Design review of a minibinder against a Myxococcia DUF7700 domain

A tyrosine set among leucine, methionine and isoleucine side chains marks the helical part of this site on the target, a DUF7700 domain-containing protein from Myxococcia. All structures here were modeled, so every effect on binding is a prediction rather than a measurement.

Target sequence: MAETVYTVAPIPPDPEHTTYVDAGSVSFGIEYRLLDDAQLAANYQGADMDEIRGALQDKQVQEVEDNGISIHVIAKVDGHEYLRFDCFENGPHYHYIEPSGEKQTIVDYDEGALGDMVEWTIDQLRTRLAEMLERAGGATIAASLESARIEIGLTELAGLIDESRTRLAAERRRS

Starting binder, 68 residues: QRKKTRHELRRELVEQVEELERALDEAGDDEDDDDARLRRAMIKYVKFLLQNGVSLAYAEAIVNVLKQ

Folding the sequences together gives this model.
Amino acid sequence: MAETVYTVAPIPPDPEHTTYVDAGSVSFGIEYRLLDDAQLAANYQGADMDEIRGALQDKQVQEVEDNGISIHVIAKVDGHEYLRFDCFENGPHYHYIEPSGEKQTIVDYDEGALGDMVEWTIDQLRTRLAEMLERAGGATIAASLESARIEIGLTELAGLIDESRTRLAAERRRS
Amino acid sequence: QRKKTRHELRRELVEQVEELERALDEAGDDEDDDDARLRRAMIKYVKFLLQNGVSLAYAEAIVNVLKQ
């Protein structure tokens, strides 16, 4: 899978649209996301943003829109989001986010090769959470994981995800 | 004939952004060249967009502007 390293943190979870599940030393977050140009512009602080937007408008570039479910892994001890799984329709991917906020790695998700990203994510959190946390710079967090608490949290998370996906599908139907 | 998957398109866009950045780096920095400055800013913005998981269609359109 293609990996890209960035020296900036991603847009933080939206606290008004994120529900958290207790899993012991970590919490799992589920967030329904609509990522649009206005939200990206508000978080992009480049000095040339007006000029960039003008050039894109001159070429009639369509405004960005992507949506889906984000799954967050946040350590309770430091409040830091170590892992994010963006199970998006148009650009599925996931992040390793180092605690300094100065480095993240984005991995593109191949649905053709790996299947449904939500199912894959739950499997990764069940079987490889410690390994993924270590890769994100969270070795101490990985060492503190409690398997029974993780499994209980994942069961609750899966239920919340199913509920959210059902509601989203109903909202997409035309009247 | 197969359509590209979203993953294949993302992989291609990442490669194209890297090529565009390399080409611009080889040309060097010219603080007085407004076109070069705008193109560097657009590359930086595309990288920001890709790191935040935006629509691949939007990213592709921006890359196509940069390839002109």
């Amino acid at each position: 899978m293609a990996e890209t390293v960035y020296t900036v943190a991603p847009i933080p979870p939206d606290p008004e649209h994120t529900t958290y599940v207790d899993a012991g030393s970590v919490s799992f977050g589920i967030e329904y996301r609509l990522l649009d140009d206005a939200q990206l512009a508000a978080n992009y602080q480049g000095a040339d943003m007006d000029e960039i937007r003008g050039a894109l408008q001159d070429k009639q570039v369509q405004e960005v829109e992507d949506n889906g479910i984000s799954i967050h892994v946040i350590a309770k001890v430091d409040g830091h989001e170590y892992l994010r799984f963006d199970c998006f329709e148009n650009g599925p991917h996931y992040h390793y986010i180092e605690p300094s906020g100065e480095k993240q790695t984005i991995v593109d998700y191949d649905e053709g090769a790996l299947g449904d990203m939500v199912e894959w994510t739950i499997d990764q959190l069940r079987t490889r959470l410690a390994e993924m946390l270590e890769r994100a710079g969270g070795a101490t967090i990985a060492a503190s994981l409690e398997s029974a608490r993780i499994e209980i949290g994942l069961t609750e998370l899966a239920g919340l995800i199913d509920e959210s996906r059902t509601r989203l599908a109903a909202e997409r139907r035309r009247s | 004939q197969r359509k590209k998957t979203r993953h294949e398109l993302r992989r291609e866009l990442v490669e194209q952004v890297e090529e565009l950045e390399r080409a611009l780096d080889e040309a060097g920095d010219d603080e007085d060249d407004d076109d070069a400055r705008l193109r560097r800013a657009m590359i930086k913005y595309v990288k920001f967009l890709l790191q935040n998981g935006v629509s691949l269609a939007y990213a592709e359109a921006i890359v196509n502007v940069l390839k002109q």

That tyrosine, target Y44, lay against the binder's second helix, as did target L40 and I52. The binder's first helix reached target D108 on a strand, and its third covered target L56 and V61. Each variant was made from the current lead, initially the starting binder, and compared with it. Replacements always refer to the binder.

L49->D gave a poorer predicted binder. The second-helix leucine had rested on target L40, and with aspartate there the model found no reliable placement. Burying a charge against a leucine was probably too costly.

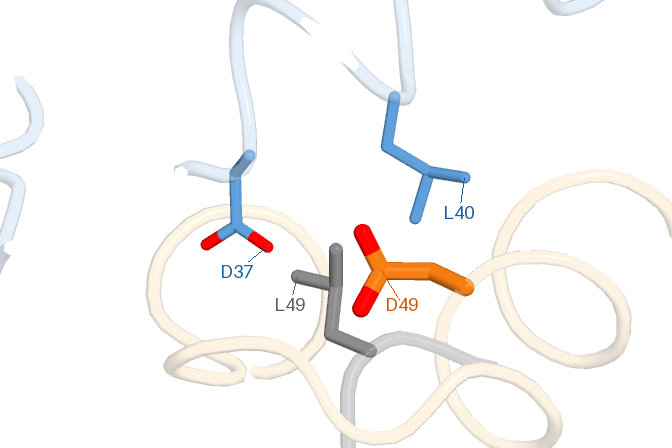
Close-up of L49->D near target D37 and L40, with the old side chain gray, the new one orange and target residues blue. Only one of the repeated predictions is pictured each time, with dashes for its possible hydrogen bonds; the text goes by what most predictions agree on, which may be fewer bonds.

A41->F + Y45->N was far less likely to bind, by the model. On the second helix, A41 had fitted against target D48 and I52, and Y45 against target Y44, M49 and I52. The variant's pose was uncertain. Crowding at 41 or loss of the ring at 45 could each have been responsible.

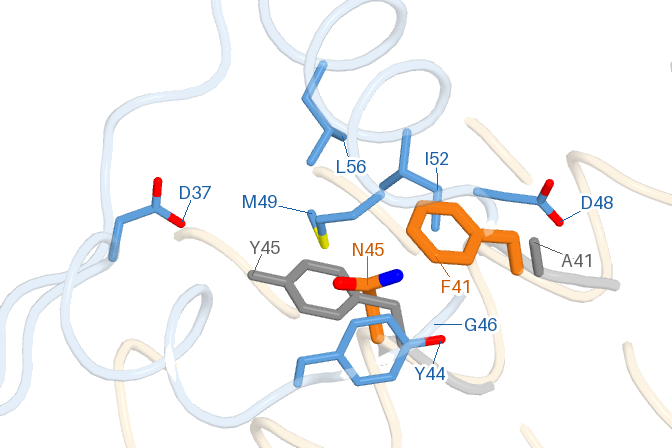
A41->F + Y45->N laid onto the earlier pose, with target Y44, D48, M49 and I52.

N52->L + A61->S scored level with the current lead and was not kept. Leucine at 52, on the second helix, still touched target I11, trading asparagine's hydrogen bond to that residue's backbone for a backbone bond to target H93. Serine, on the third helix, stayed against target V61 and bonded to the target Q62 backbone. Gains and losses may have canceled.

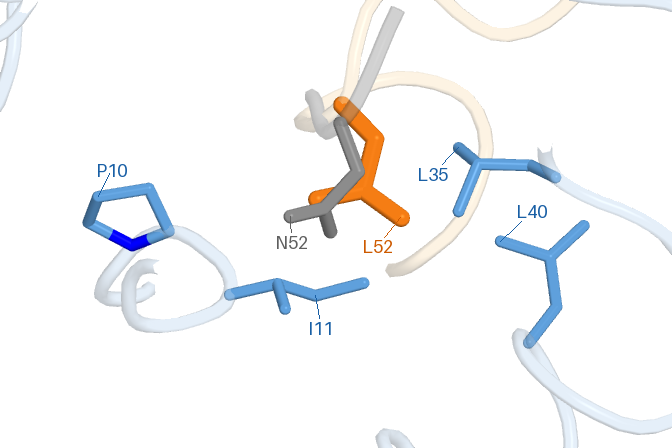
N52->L beside target P10, I11, L35 and L40.

R10->H + A61->G left predicted binding about the same. Histidine lay against target Y6 without arginine's salt bridge to target D108, and glycine only grazed target V61. Binder R6, also on the first helix, took up the bridge, which may have masked the loss.

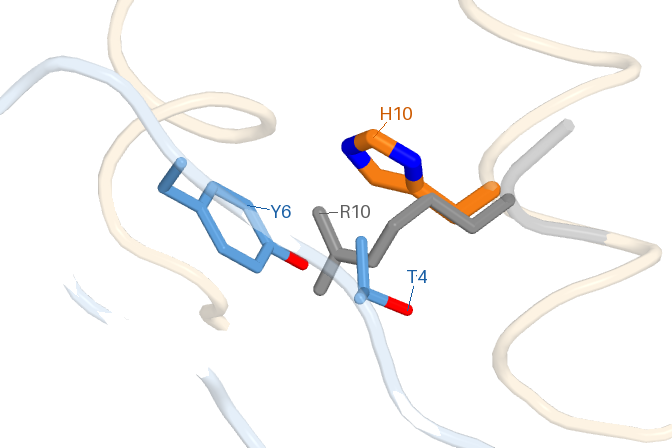
R10->H near target T4 and Y6, with the old binder laid onto the new pose.

S55->I was expected to bind no more strongly or weakly. This loop serine had only brushed target V64, whereas isoleucine contacted both target V64 and L40. Binder V54 lost its own contact with target L40, so the packing may simply have changed hands.

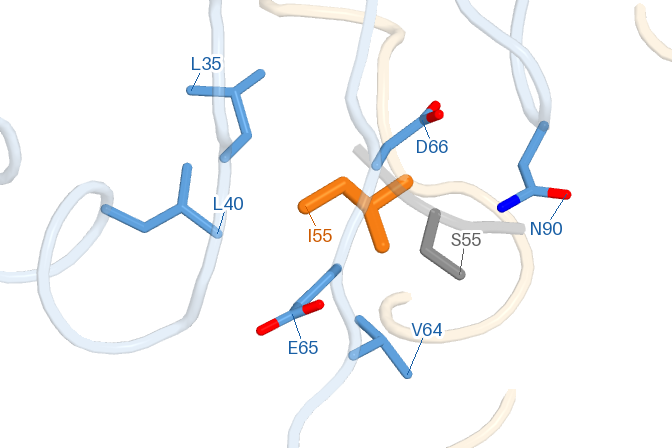
S55->I among target L35, L40, V64 and D66.

With A61->R + Q68->E, predicted stability hardly moved. Arginine touched target V61 as alanine had, while the terminal glutamate lost glutamine's hydrogen bond to target K59 and found no lasting partner. Neither position appeared demanding.

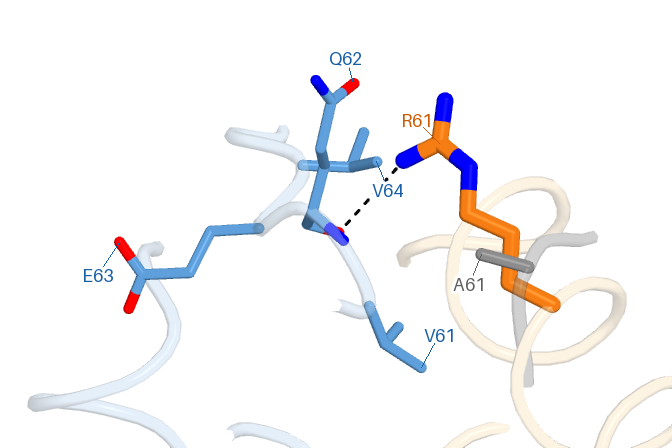
A61->R alongside target V61, Q62, E63 and V64.

L56->K also scored on a par with the current lead. The third-helix leucine had no regular target contact, and lysine formed a salt bridge with target D108. Since binder R10 already paired with that aspartate, another positive charge perhaps had little to add.

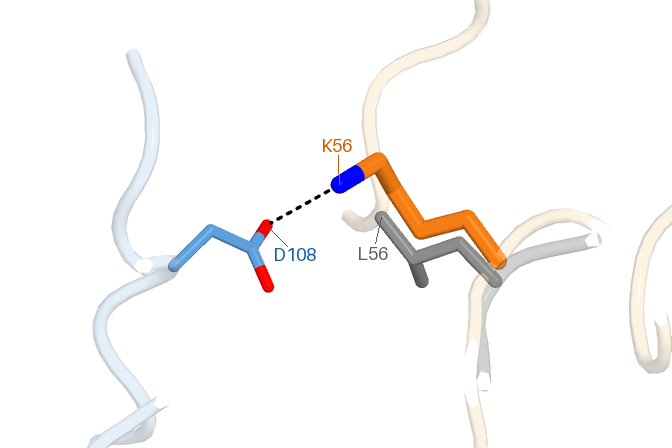
L56->K and target D108, with the old binder laid onto the new pose.

R6->A + Y45->F was predicted to stabilize the complex and became the current lead. Arginine had skimmed target N90 and P92, while alanine settled against target G91 and D108. Phenylalanine kept tyrosine's contacts with target Y44, M49 and I52. Shedding a hydroxyl may have suited that greasy patch, and a shorter residue 6 may have eased the first helix's approach, but the two effects were not separated.

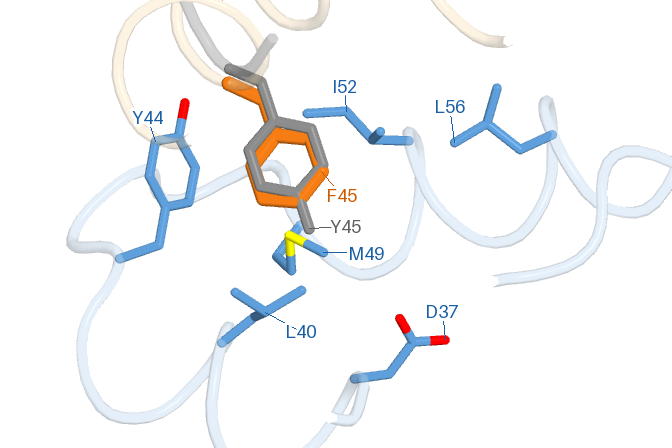
Y45->F among target L40, Y44, M49, I52 and L56.

G53->V + Y58->E scored far below the new lead. The loop glycine had made a backbone hydrogen bond to target H93, and Y58 on the third helix had covered target L56, V61, Q62 and E63. No dependable pose emerged. Valine may have strained the turn, or glutamate may have been a bad match for nonpolar surface bordered by an acid.

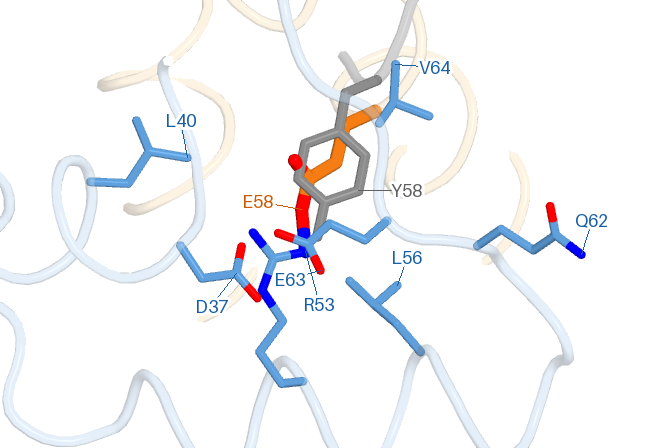
Y58->E near target L40, L56, Q62, E63 and V64.

H7->M + R10->Y was expected to be a much weaker binder. H7 had touched target A2 and D108, and R10 had held the salt bridge to the latter. The model could not settle on an arrangement. With alanine now at binder position 6, no arginine remained there to inherit the bridge, a plausible cause, although the loss of H7 may also have mattered.

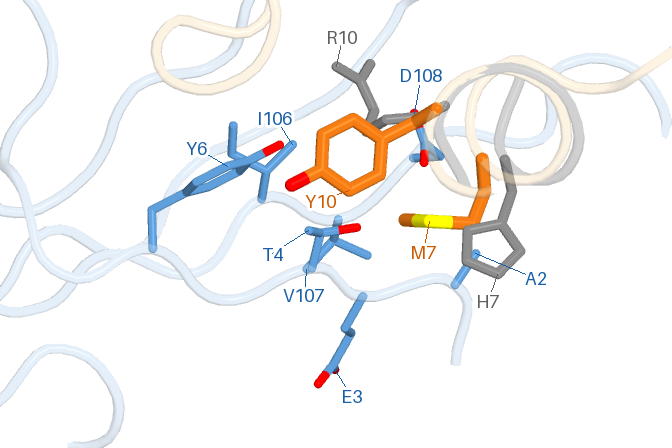
H7->M + R10->Y laid onto the earlier pose, with target A2, T4, Y6 and D108.

V14->D was a better predicted binder and was carried forward. The first-helix valine had scarcely reached target Y6, whereas aspartate lay against it and made a hydrogen bond. Binder H7 and R10 also gained contacts with target E3 and T4, respectively. A carboxylate is a good acceptor for a tyrosine hydroxyl, which likely explained the gain from this lone replacement.

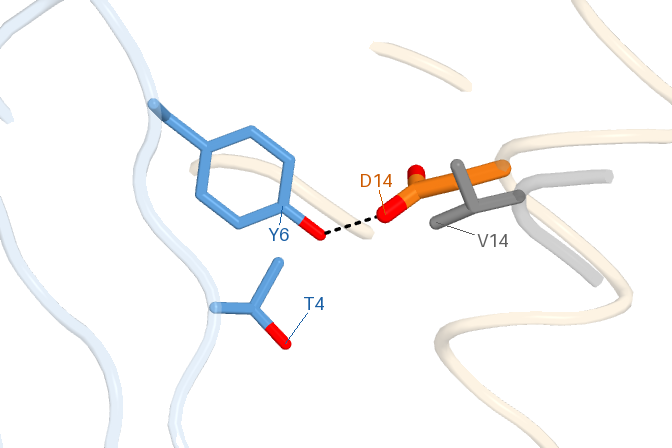
V14->D beside target T4 and Y6.

Q51->T + V54->I scored above that design and took over as the current lead. Threonine, on the second helix, preserved glutamine's contacts with target Y6 and V8 and its backbone bond to target Q104. In the loop, valine had been touching target L35, and isoleucine met target L40 instead. Binder F45 and L49 also closed onto target L40, and binder R10 bonded to target Y6. Fuller burial of the leucine may have helped, though neither replacement was tried alone.

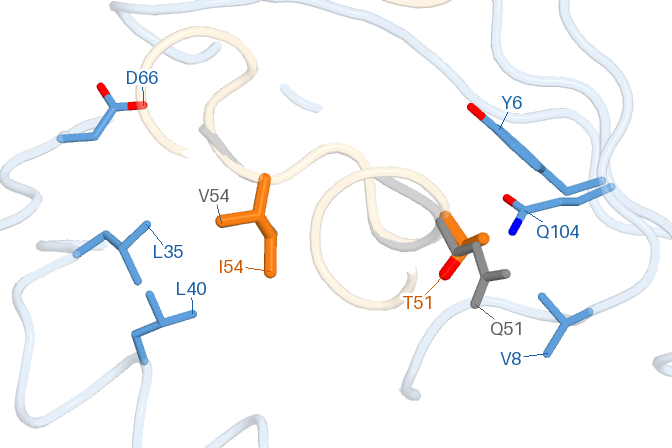
Q51->T + V54->I with target Y6, V8, L35, L40 and Q104.

F48->V + N52->L was predicted to destabilize the complex severely. On the second helix, F48 had spanned target I11, N43 and Y44, but valine reached only the tyrosine. Leucine lost asparagine's contact with target P10 and its bond to the target I11 backbone, and binder L49 and Y58 came away from target L40. Because N52->L had been tolerated in an earlier pairing, the missing ring was the likelier cause, though the background had changed too.

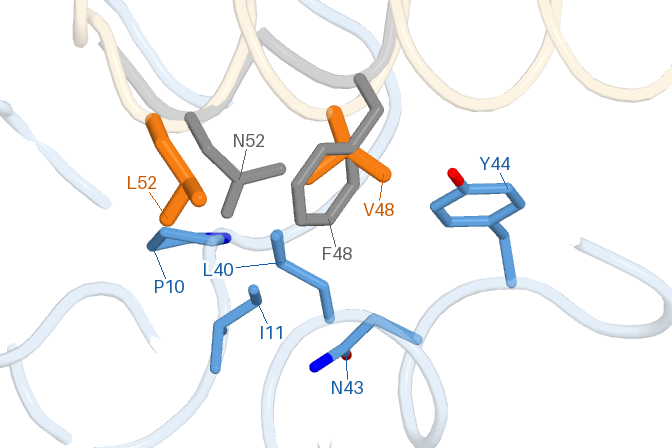
F48->V + N52->L facing target P10, I11, L40, N43 and Y44.

For R10->N + L50->F, the model made binding much less likely. R10 had lain across target T4, Y6 and I106, with a hydrogen bond to the tyrosine and the bridge to target D108. L50, on the second helix, had made only glancing contact with target Y6 and I106. The variant had no trustworthy pose. Asparagine was probably unable to replace arginine's reach and charge, and phenylalanine may have added crowding.

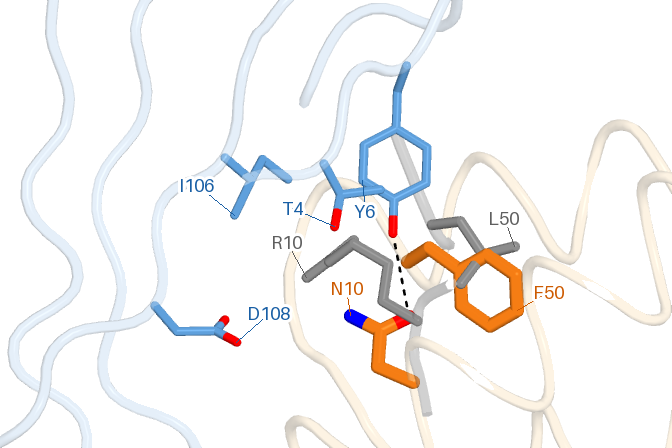
R10->N + L50->F near target T4, Y6, I106 and D108.

K44->F + F48->Y was about as good a predicted binder as the current lead, which stayed. Phenylalanine at 44, on the second helix, rested on the target Y44 ring that lysine had hardly met. Tyrosine at 48 retained target I11 and Y44 but lost target N43. Keeping a ring at 48 apparently sufficed, and the extra packing brought no net benefit.

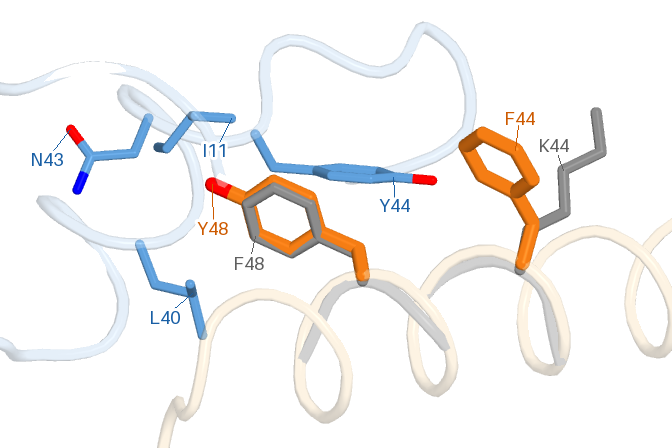
K44->F + F48->Y with target I11, L40, N43 and Y44.

The best design overall carried R6->A + Y45->F + V14->D + Q51->T + V54->I. It was expected to be a far stronger binder than the start, and its interface was modeled with confidence.

Final binder: QRKKTAHELRRELDEQVEELERALDEAGDDEDDDDARLRRAMIKFVKFLLTNGISLAYAEAIVNVLKQ

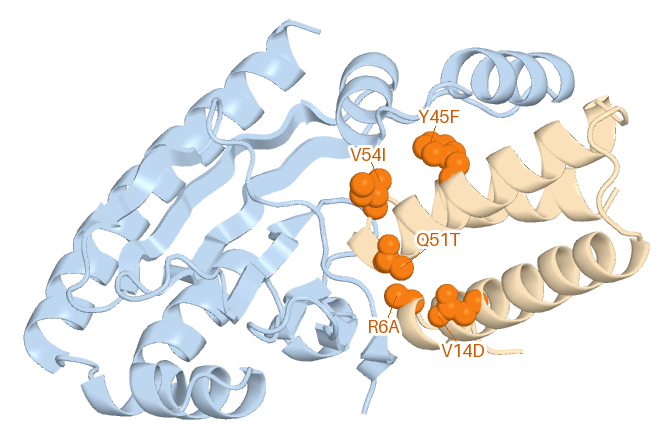
The whole final complex, target pale blue and binder pale orange, with side chains that differ from the start as orange spheres.

The predictions favored a nonpolar cover for target L40, Y44, I52 and L56, made of binder rings at 45, 48 and 58, leucine at 49 and isoleucine at 54. On the target's strands they favored polar partners, with binder D14 for target Y6 and binder R10 for both target Y6 and D108. Binder positions 55, 56, 61 and 68 accepted change without net gain. The model argued against an acid at binder 49 and, on evidence from paired replacements only, against losing the rings, enlarging binder A41 or G53, or leaving target D108 without a positive partner.